The target is alkyl hydroperoxide reductase AhpD.

Target sequence: MPEQETKPRLAGYLDKQQPDLYATLSHYSQQLVDEADRLGIPRRTLELINYLCSQINGCAFCLDLHHRRALKYGETEQRLSLVTVYKEVQLFEPGEVVAMEIAEQITRMSSSRPSPELFEQARQHYSDEQISVLCMAAIGINAFNRLSILSEHPVRAAKK

Starting binder: QRRLTNEERVLRLLRRDGDQYLMGAGIDLEDFSPEQRERIVRKAAERAAAYAEEARLGDLSDEEFGRRIFRYFILNDFSDVV

Folding the sequences together gives this model.
């Protein structure tokens, strides 16, 4: 019998072990979406951030969820299939490219700090308030990615 | 004003914030048609209202009621409402 390569990491899902902390994180996400909307950041742009970070971190549950959300908010299968190589293709608007660069550099922050030049470039497309929300969006999805990866949240097979 | 039942209170929460509450149970309402969402919301409200009755939540403030109901969605399996 194969030894338990499938042993769970934790006694249960982090959200079920710490429901009040998860609820706080959920409220953060709600407020972030509301603030982005108030500031005129398209929901599609938030979903590009969510999807790219989830690709970088390898979060299966978050990839599945945010693929559906991105399509709902105007993404296409082609753009989503090329998100990890967004700098190599001419499929994204300049503001979208900058938002994804912010998300990527934040997600990889332990390897290299986000550069000041990135934020000078971002100010050509976004206000300082908008930039802060883009940063906080990347921070937020990274937290959910880690929660779901550690919890081993399953992906449900699509129904026909 | 007339006192709302627990089911009426839960239904109001879910009509306002149903995406958040159901996501606490791992259910993405955006997977579903508007008609399916309404049925899911009503079934979820019925289940959460039964909990609210058993736990005697009726006298809680709206804020505390909402917190306890969201916690219930997080802690329990709601696959039967889909």
């Amino acid at each position: 019998m194969p030894e338990q390569e499938t042993k769970p990491r934790l006694a249960g899902y982090l959200d079920k072990q710490q429901p009040d902390l998860y609820a706080t994180l959920s409220h953060y996400s709600q407020q972030l979406v509301d603030e982005a909307d108030r500031l005129g950041i398209p929901r599609r742009t938030l979903e590009l951030i969510n999807y790219l970070c989830s690709q970088i971190n390898g979060c299966a549950f978050c990839l599945d969820l945010h693929h559906r959300r991105a399509l709902k908010y105007g993404e296409t299968e082609q753009r989503l299939s090329l998100v990890t190589v967004y700098k190599e293709v001419q499929l994204f608007e300049p503001g979208e490219v900058v938002a994804m660069e912010i998300a990527e550099q934040i997600t990889r922050m332990s390897s290299s700090r986000p550069s000041p030049e990135l934020f000078e470039q971002a100010r050509q497309h976004y206000s300082d308030e908008q930039i802060s929300v883009l940063c906080m969006a990347a921070i937020g999805i990274n937290a959910f990615n880690r929660l779901s990866i550690l919890s081993e949240h399953p992906v449900r097979a699509a129904k026909k | 004003q007339r006192r709302l039942t627990n089911e009426e209170r839960v239904l109001r929460l879910l009509r306002r914030d149903g995406d958040q509450y159901l996501m606490g149970a791992g259910i993405d309402l955006e997977d579903f048609s508007p008609e399916q969402r309404e049925r899911i919301v009503r079934k979820a409200a019925e289940r959460a209202a039964a909990y609210a009755e058993e736990a005697r939540l009726g006298d809680l403030s709206d804020e505390e009621f909402g917190r306890r109901i969201f916690r219930y969605f997080i802690l329990n399996d709601f696959s039967d409402v889909v």

All structures and binding effects described here come from computation, not from measurement.

## Positions 20 and 24

What happens with leucine in place of Gln20 and alanine in place of Gly24, both in the binder's first helix?

Prediction: The modelled interaction gets weaker, so the starting binder remains the working design. Gln20 hydrogen-bonds to the target's Ser26 and rests against its Gln30, whereas leucine, lacking a polar tip, only leans on Ser26. Alanine, like glycine, just grazes target Tyr22. The lost hydrogen bond is a plausible cause, though either mutation could contribute.

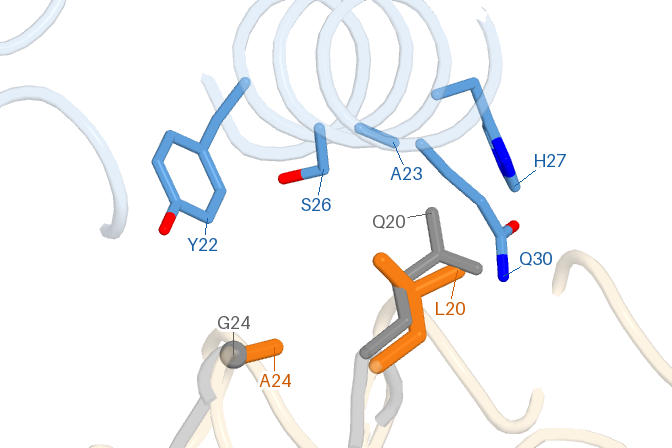
Leucine in place of Gln20 and alanine in place of Gly24, with old side chains gray, new ones orange, and target residues, including Tyr22, Ser26 and Gln30, blue. Throughout, dashed lines are the polar contacts of just the one model drawn; the discussion ignores those that don't recur across predictions.

## Position 24

How does the first helix take to tyrosine in place of Gly24?

Prediction: This variant comes out far behind, and the model cannot place it reliably. Glycine makes only glancing contact with target Tyr22, but that need not mean there is room to spare. A bulky ring may crowd the target.

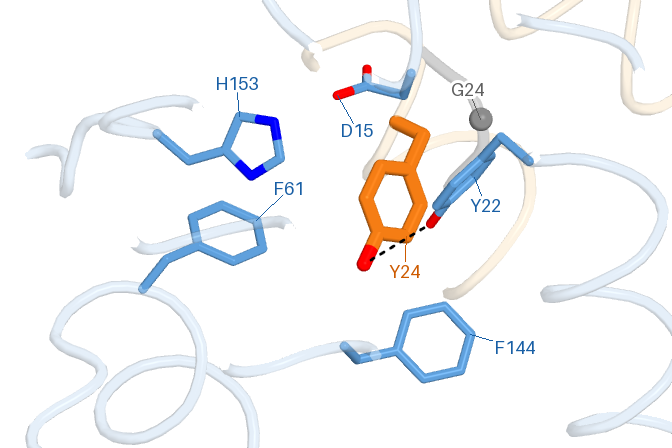
Tyrosine in place of Gly24, with target Tyr22, Phe61, Phe144 and His153.

## Positions 30 and 74

What about aspartate in place of Glu30, in a binder loop, with serine in place of Ile74, in the third helix?

Prediction: The effect is strongly negative, leaving no trustworthy bound structure. In the working design, Glu30 forms a salt bridge with target Lys72. Ile74 nestles among the target's Asp15, Pro19, Tyr22 and Ala23, with a backbone hydrogen bond to Lys16. Small, polar serine probably fills that patch poorly, but this variant cannot separate the two mutations.

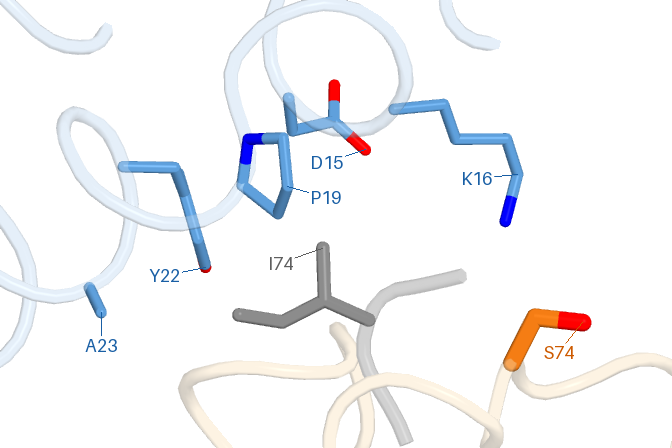
Serine in place of Ile74, overlaid on the working design's pose, with target Pro19, Tyr22 and Ala23.

## Positions 24 and 70

Suppose the binder carries tyrosine in place of Gly24 and, in its third helix, glutamine in place of Phe70. What follows?

Prediction: The variant is much less likely to bind, by the model, and its placement is uncertain. Phe70 lies against the target's Ala23 and Ser26, small residues that let a flat ring approach their helix. Glutamine gives up that ring, but since the tyrosine is already very costly alone, glutamine's share is unknown.

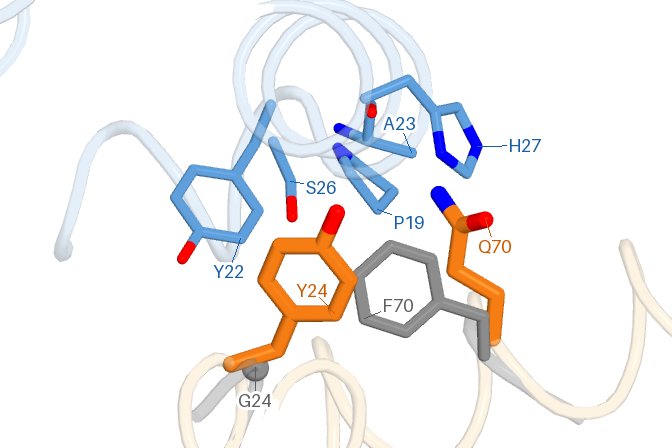
Tyrosine in place of Gly24 and glutamine in place of Phe70, overlaid on the working design's pose, with target Tyr22, Ala23 and Ser26.

## Position 71

What does lysine in place of Arg71 do in the binder's third helix?

Prediction: It is expected to diminish binding. Lysine keeps arginine's salt bridge to target Asp20 and its contact with Pro19, and also presses against Asp20. Nearby, however, binder Ile74 loses touch with target Ala23. Charge alone seems insufficient, and arginine's longer reach and flat tip may help seat the helix.

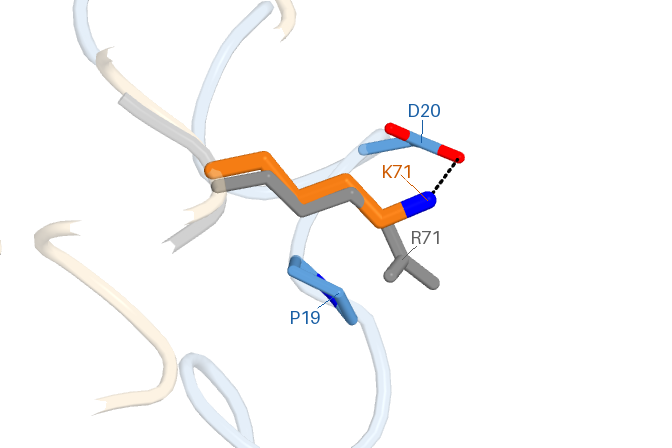
Lysine in place of Arg71, with target Pro19 and Asp20.

## Position 70

How does the binder fare with methionine in place of Phe70?

Prediction: The modelled interaction gets much weaker, and no dependable arrangement of the complex emerges. Methionine is hydrophobic too, but its flexible chain lacks the broad face that phenylalanine presents to target Ala23 and Ser26. Shape appears to matter here as well as hydrophobicity.

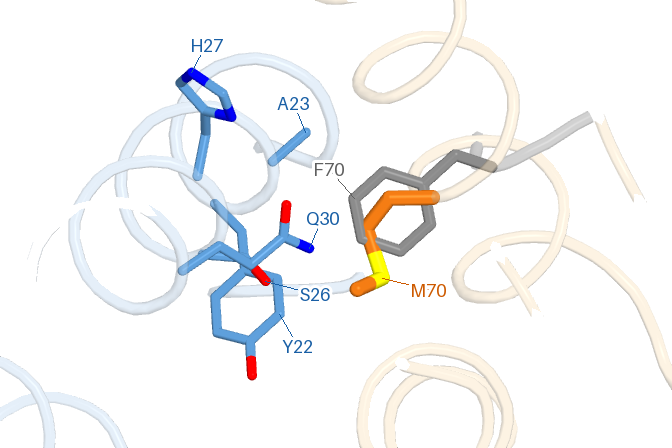
Methionine in place of Phe70, with target Ala23, Ser26 and His27.

## Positions 17 and 30

What comes of arginine in place of Asp17, in the binder's first helix, together with aspartate in place of Glu30?

Prediction: The pair comes out ahead, and both mutations enter the working design. Residue 17 only brushes target Gln30, before and after. Asp30 keeps the salt bridge to target Lys72, while giving up glutamate's contact with Arg69 in this structure. These contacts do not explain the gain, and this comparison credits neither mutation individually.

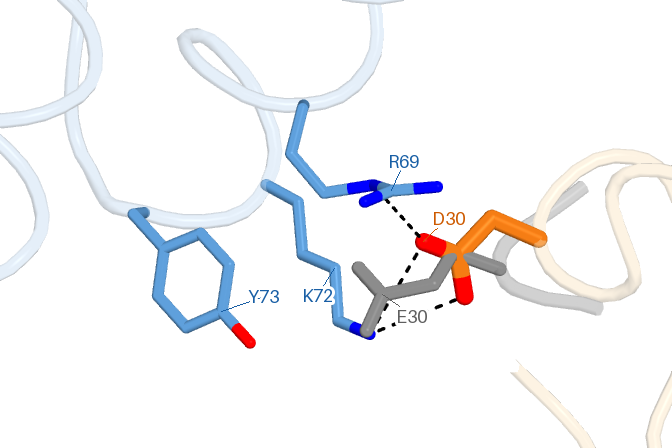
Aspartate in place of Glu30, with target Arg69, Lys72 and Tyr73.

## Position 70 again

On this new background, what is the effect of asparagine in place of Phe70?

Prediction: Binding is expected to diminish sharply, and the model cannot settle where the binder sits. In the working design, Phe70 now covers target His27 as well as Ala23 and Ser26. A short, polar amide probably cannot span that surface.

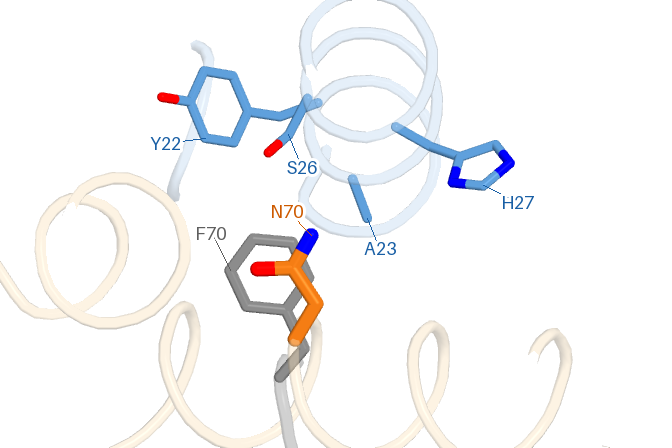
Asparagine in place of Phe70, with target Ala23, Ser26 and His27.

## Positions 31 and 75

What if the binder's loop has glutamate in place of Asp31, and its third helix aspartate in place of Leu75?

Prediction: The variant falls far behind the working design. Glu31 keeps the salt bridge to target Arg68 and adds one to Arg156, though it approaches the like-charged Asp64. Leu75 rests on the target's Lys16 and Pro19, whereas aspartate scarcely reaches Pro19.

Elsewhere, binder Arg17 gains a salt bridge to target Asp34 and binder Gln20 a hydrogen bond to target Gln30, while binder Phe70 leaves target His27. The new polar links apparently cannot make up for the lost packing.

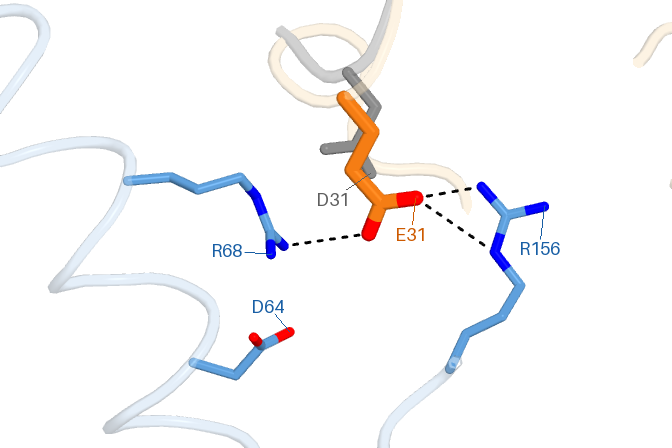
Glutamate in place of Asp31, with target Asp64, Arg68 and Arg156.

## Position 71 again

Which way does leucine in place of Arg71 move the binder?

Prediction: The computed effect is large and negative. Leucine touches the target's Pro19 and Asp20 but cannot form a salt bridge. Binder Gln20 loses a hydrogen bond to target His27, and binder Phe70 and Ile74 part from target His27 and Ala23, respectively. This suggests that arginine's charge pairing helps hold neighbouring contacts in register.

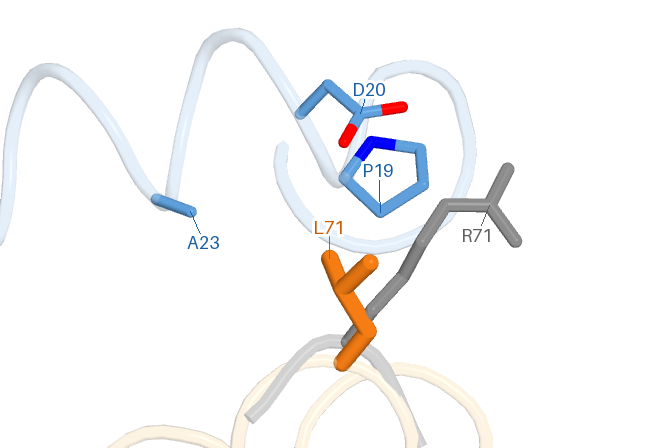
Leucine in place of Arg71, with target Pro19, Asp20 and Ala23.

## Positions 26 and 74

What should we expect from glutamate in place of Gly26, in the binder's loop, plus threonine in place of Ile74?

Prediction: By the model, binding becomes far less likely, and the bound geometry is in doubt. Gly26 only skims target Arg156, and nothing establishes that glutamate would pair with it. Threonine branches like isoleucine but offers less nonpolar surface to target Pro19, Tyr22 and Ala23. That, or the loss of glycine's flexibility, could be responsible.

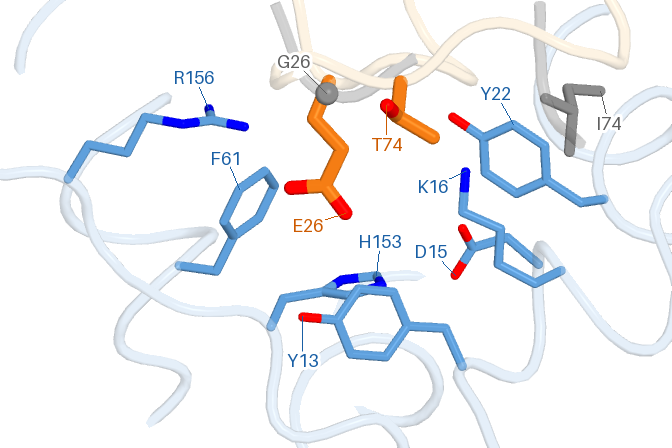
Threonine in place of Ile74 and glutamate in place of Gly26, overlaid on the working design's pose, with target Lys16, Tyr22 and Arg156.

## Position 31

And what does glutamate in place of Asp31 do by itself?

Prediction: It is expected to boost binding, and it joins the working design. Like aspartate, it lies against target Arg68 and forms a salt bridge there. Its extra length may improve that pairing enough to offset the nearby negative charge of target Asp64, though the contacts show no obvious gain. The result points to aspartate in place of Leu75 as the likely liability in the earlier pair.

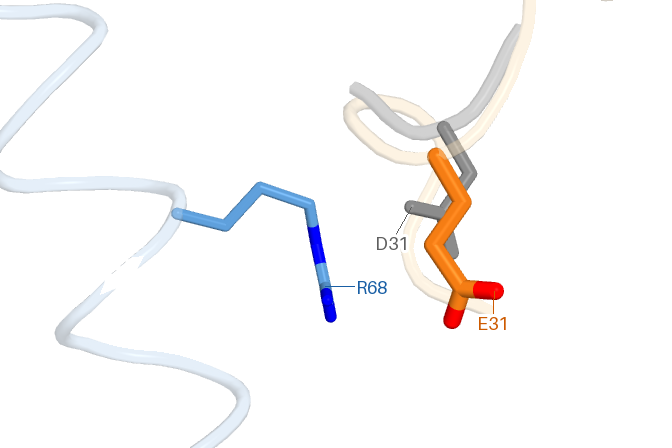
Glutamate in place of Asp31, with target Arg68.

## Positions 30 and 70

How does the binder respond to glutamate in place of Asp30 alongside tryptophan in place of Phe70?

Prediction: The modelled interaction weakens greatly, with no credible structure to inspect. In the working design, Asp30 now forms salt bridges to both Arg69 and Lys72 of the target. Glutamate may disturb these, and tryptophan may be too large for phenylalanine's seat on target Ala23, Ser26 and His27.

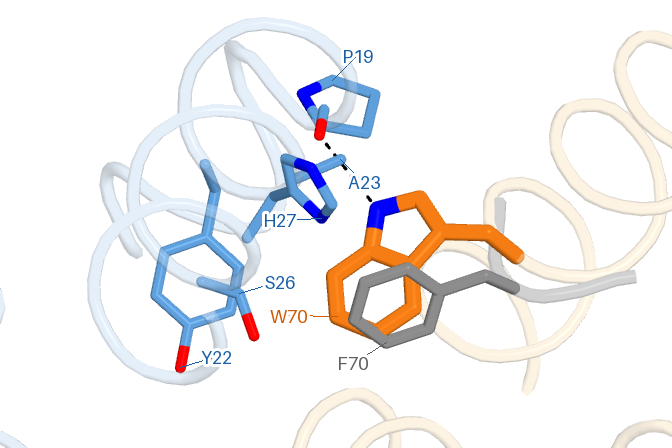
Tryptophan in place of Phe70, with target Ala23, Ser26 and His27.

## Positions 71 and 75

What happens to the binder with methionine in place of both Arg71 and Leu75?

Prediction: This variant comes out far behind, and how it would dock is unclear. Methionine has no charge to offer target Asp20, and it may fit target Lys16 and Pro19 less snugly than branched leucine. The earlier variants at position 71 suggest that losing arginine could suffice.

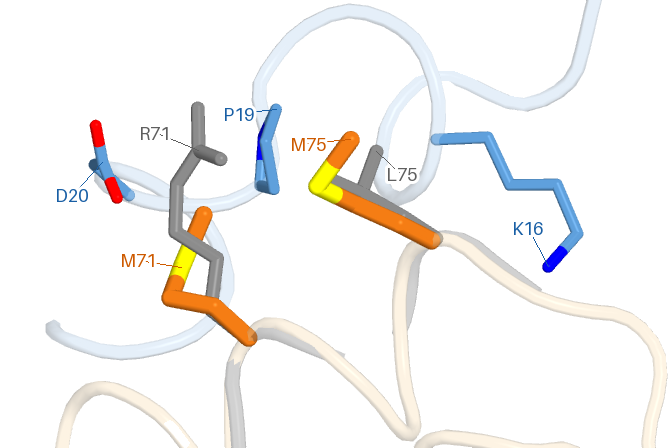
Methionine in place of Arg71 and Leu75, overlaid on the working design's pose, with target Lys16, Pro19 and Asp20.

## Position 30

What does glutamate in place of Asp30 do as the binder's only mutation?

Prediction: The effect is negative, so aspartate stays. Glutamate keeps the salt bridge to target Lys72, but merely touches Arg69 without pairing with it, and loses contact with Arg68. The shorter acid seems to fit this basic cluster better, at least beside binder Glu31.

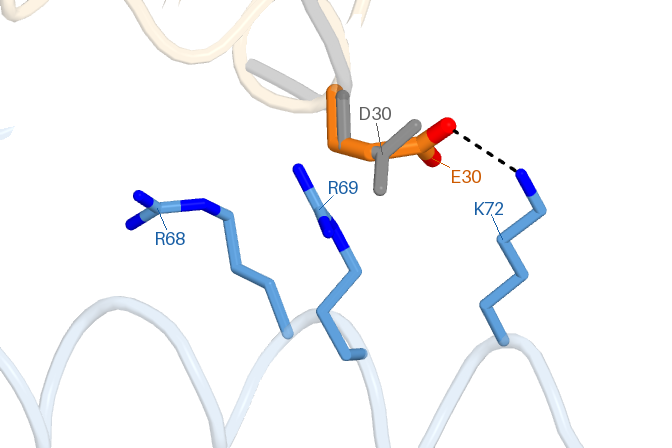
Glutamate in place of Asp30, with target Arg68, Arg69 and Lys72.

## What the target wants

The best design carries arginine in place of Asp17, aspartate in place of Glu30 and glutamate in place of Asp31. It comes out far ahead of the starting binder in the prediction, and its interface is modelled with confidence.

Final binder: QRRLTNEERVLRLLRRRGDQYLMGAGIDLDEFSPEQRERIVRKAAERAAAYAEEARLGDLSDEEFGRRIFRYFILNDFSDVV

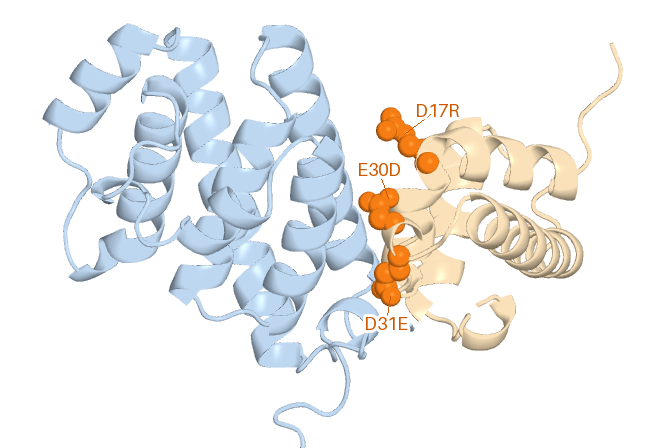
The whole final complex, with the target pale blue, the binder pale orange, and side chains that differ from the start as orange spheres.

The predictions favor keeping the binder's third helix as it is. That means phenylalanine at 70 against target Ala23, Ser26 and His27, and arginine at 71 paired with target Asp20. They also favor branched hydrophobic side chains at 74 and 75, around target Pro19, although that evidence comes from paired mutations.

In the binder's loop, they favor acids of particular lengths: aspartate at 30 for target Arg69 and Lys72, and glutamate at 31 for target Arg68. Binder Asp28 also pairs with that arginine and, with binder Met23, covers target Leu65, but neither is varied. In the first helix, a hydrogen-bonding glutamine at 20 and glycine at 24 appear worth keeping, while the contribution of Arg17 remains unresolved.

The model argues against bulk at binder position 24, small polar residues at 70, 74 or 75, and loss of the positive charge at 71. Even similar replacements, methionine at 70 or lysine at 71, are predicted to diminish binding.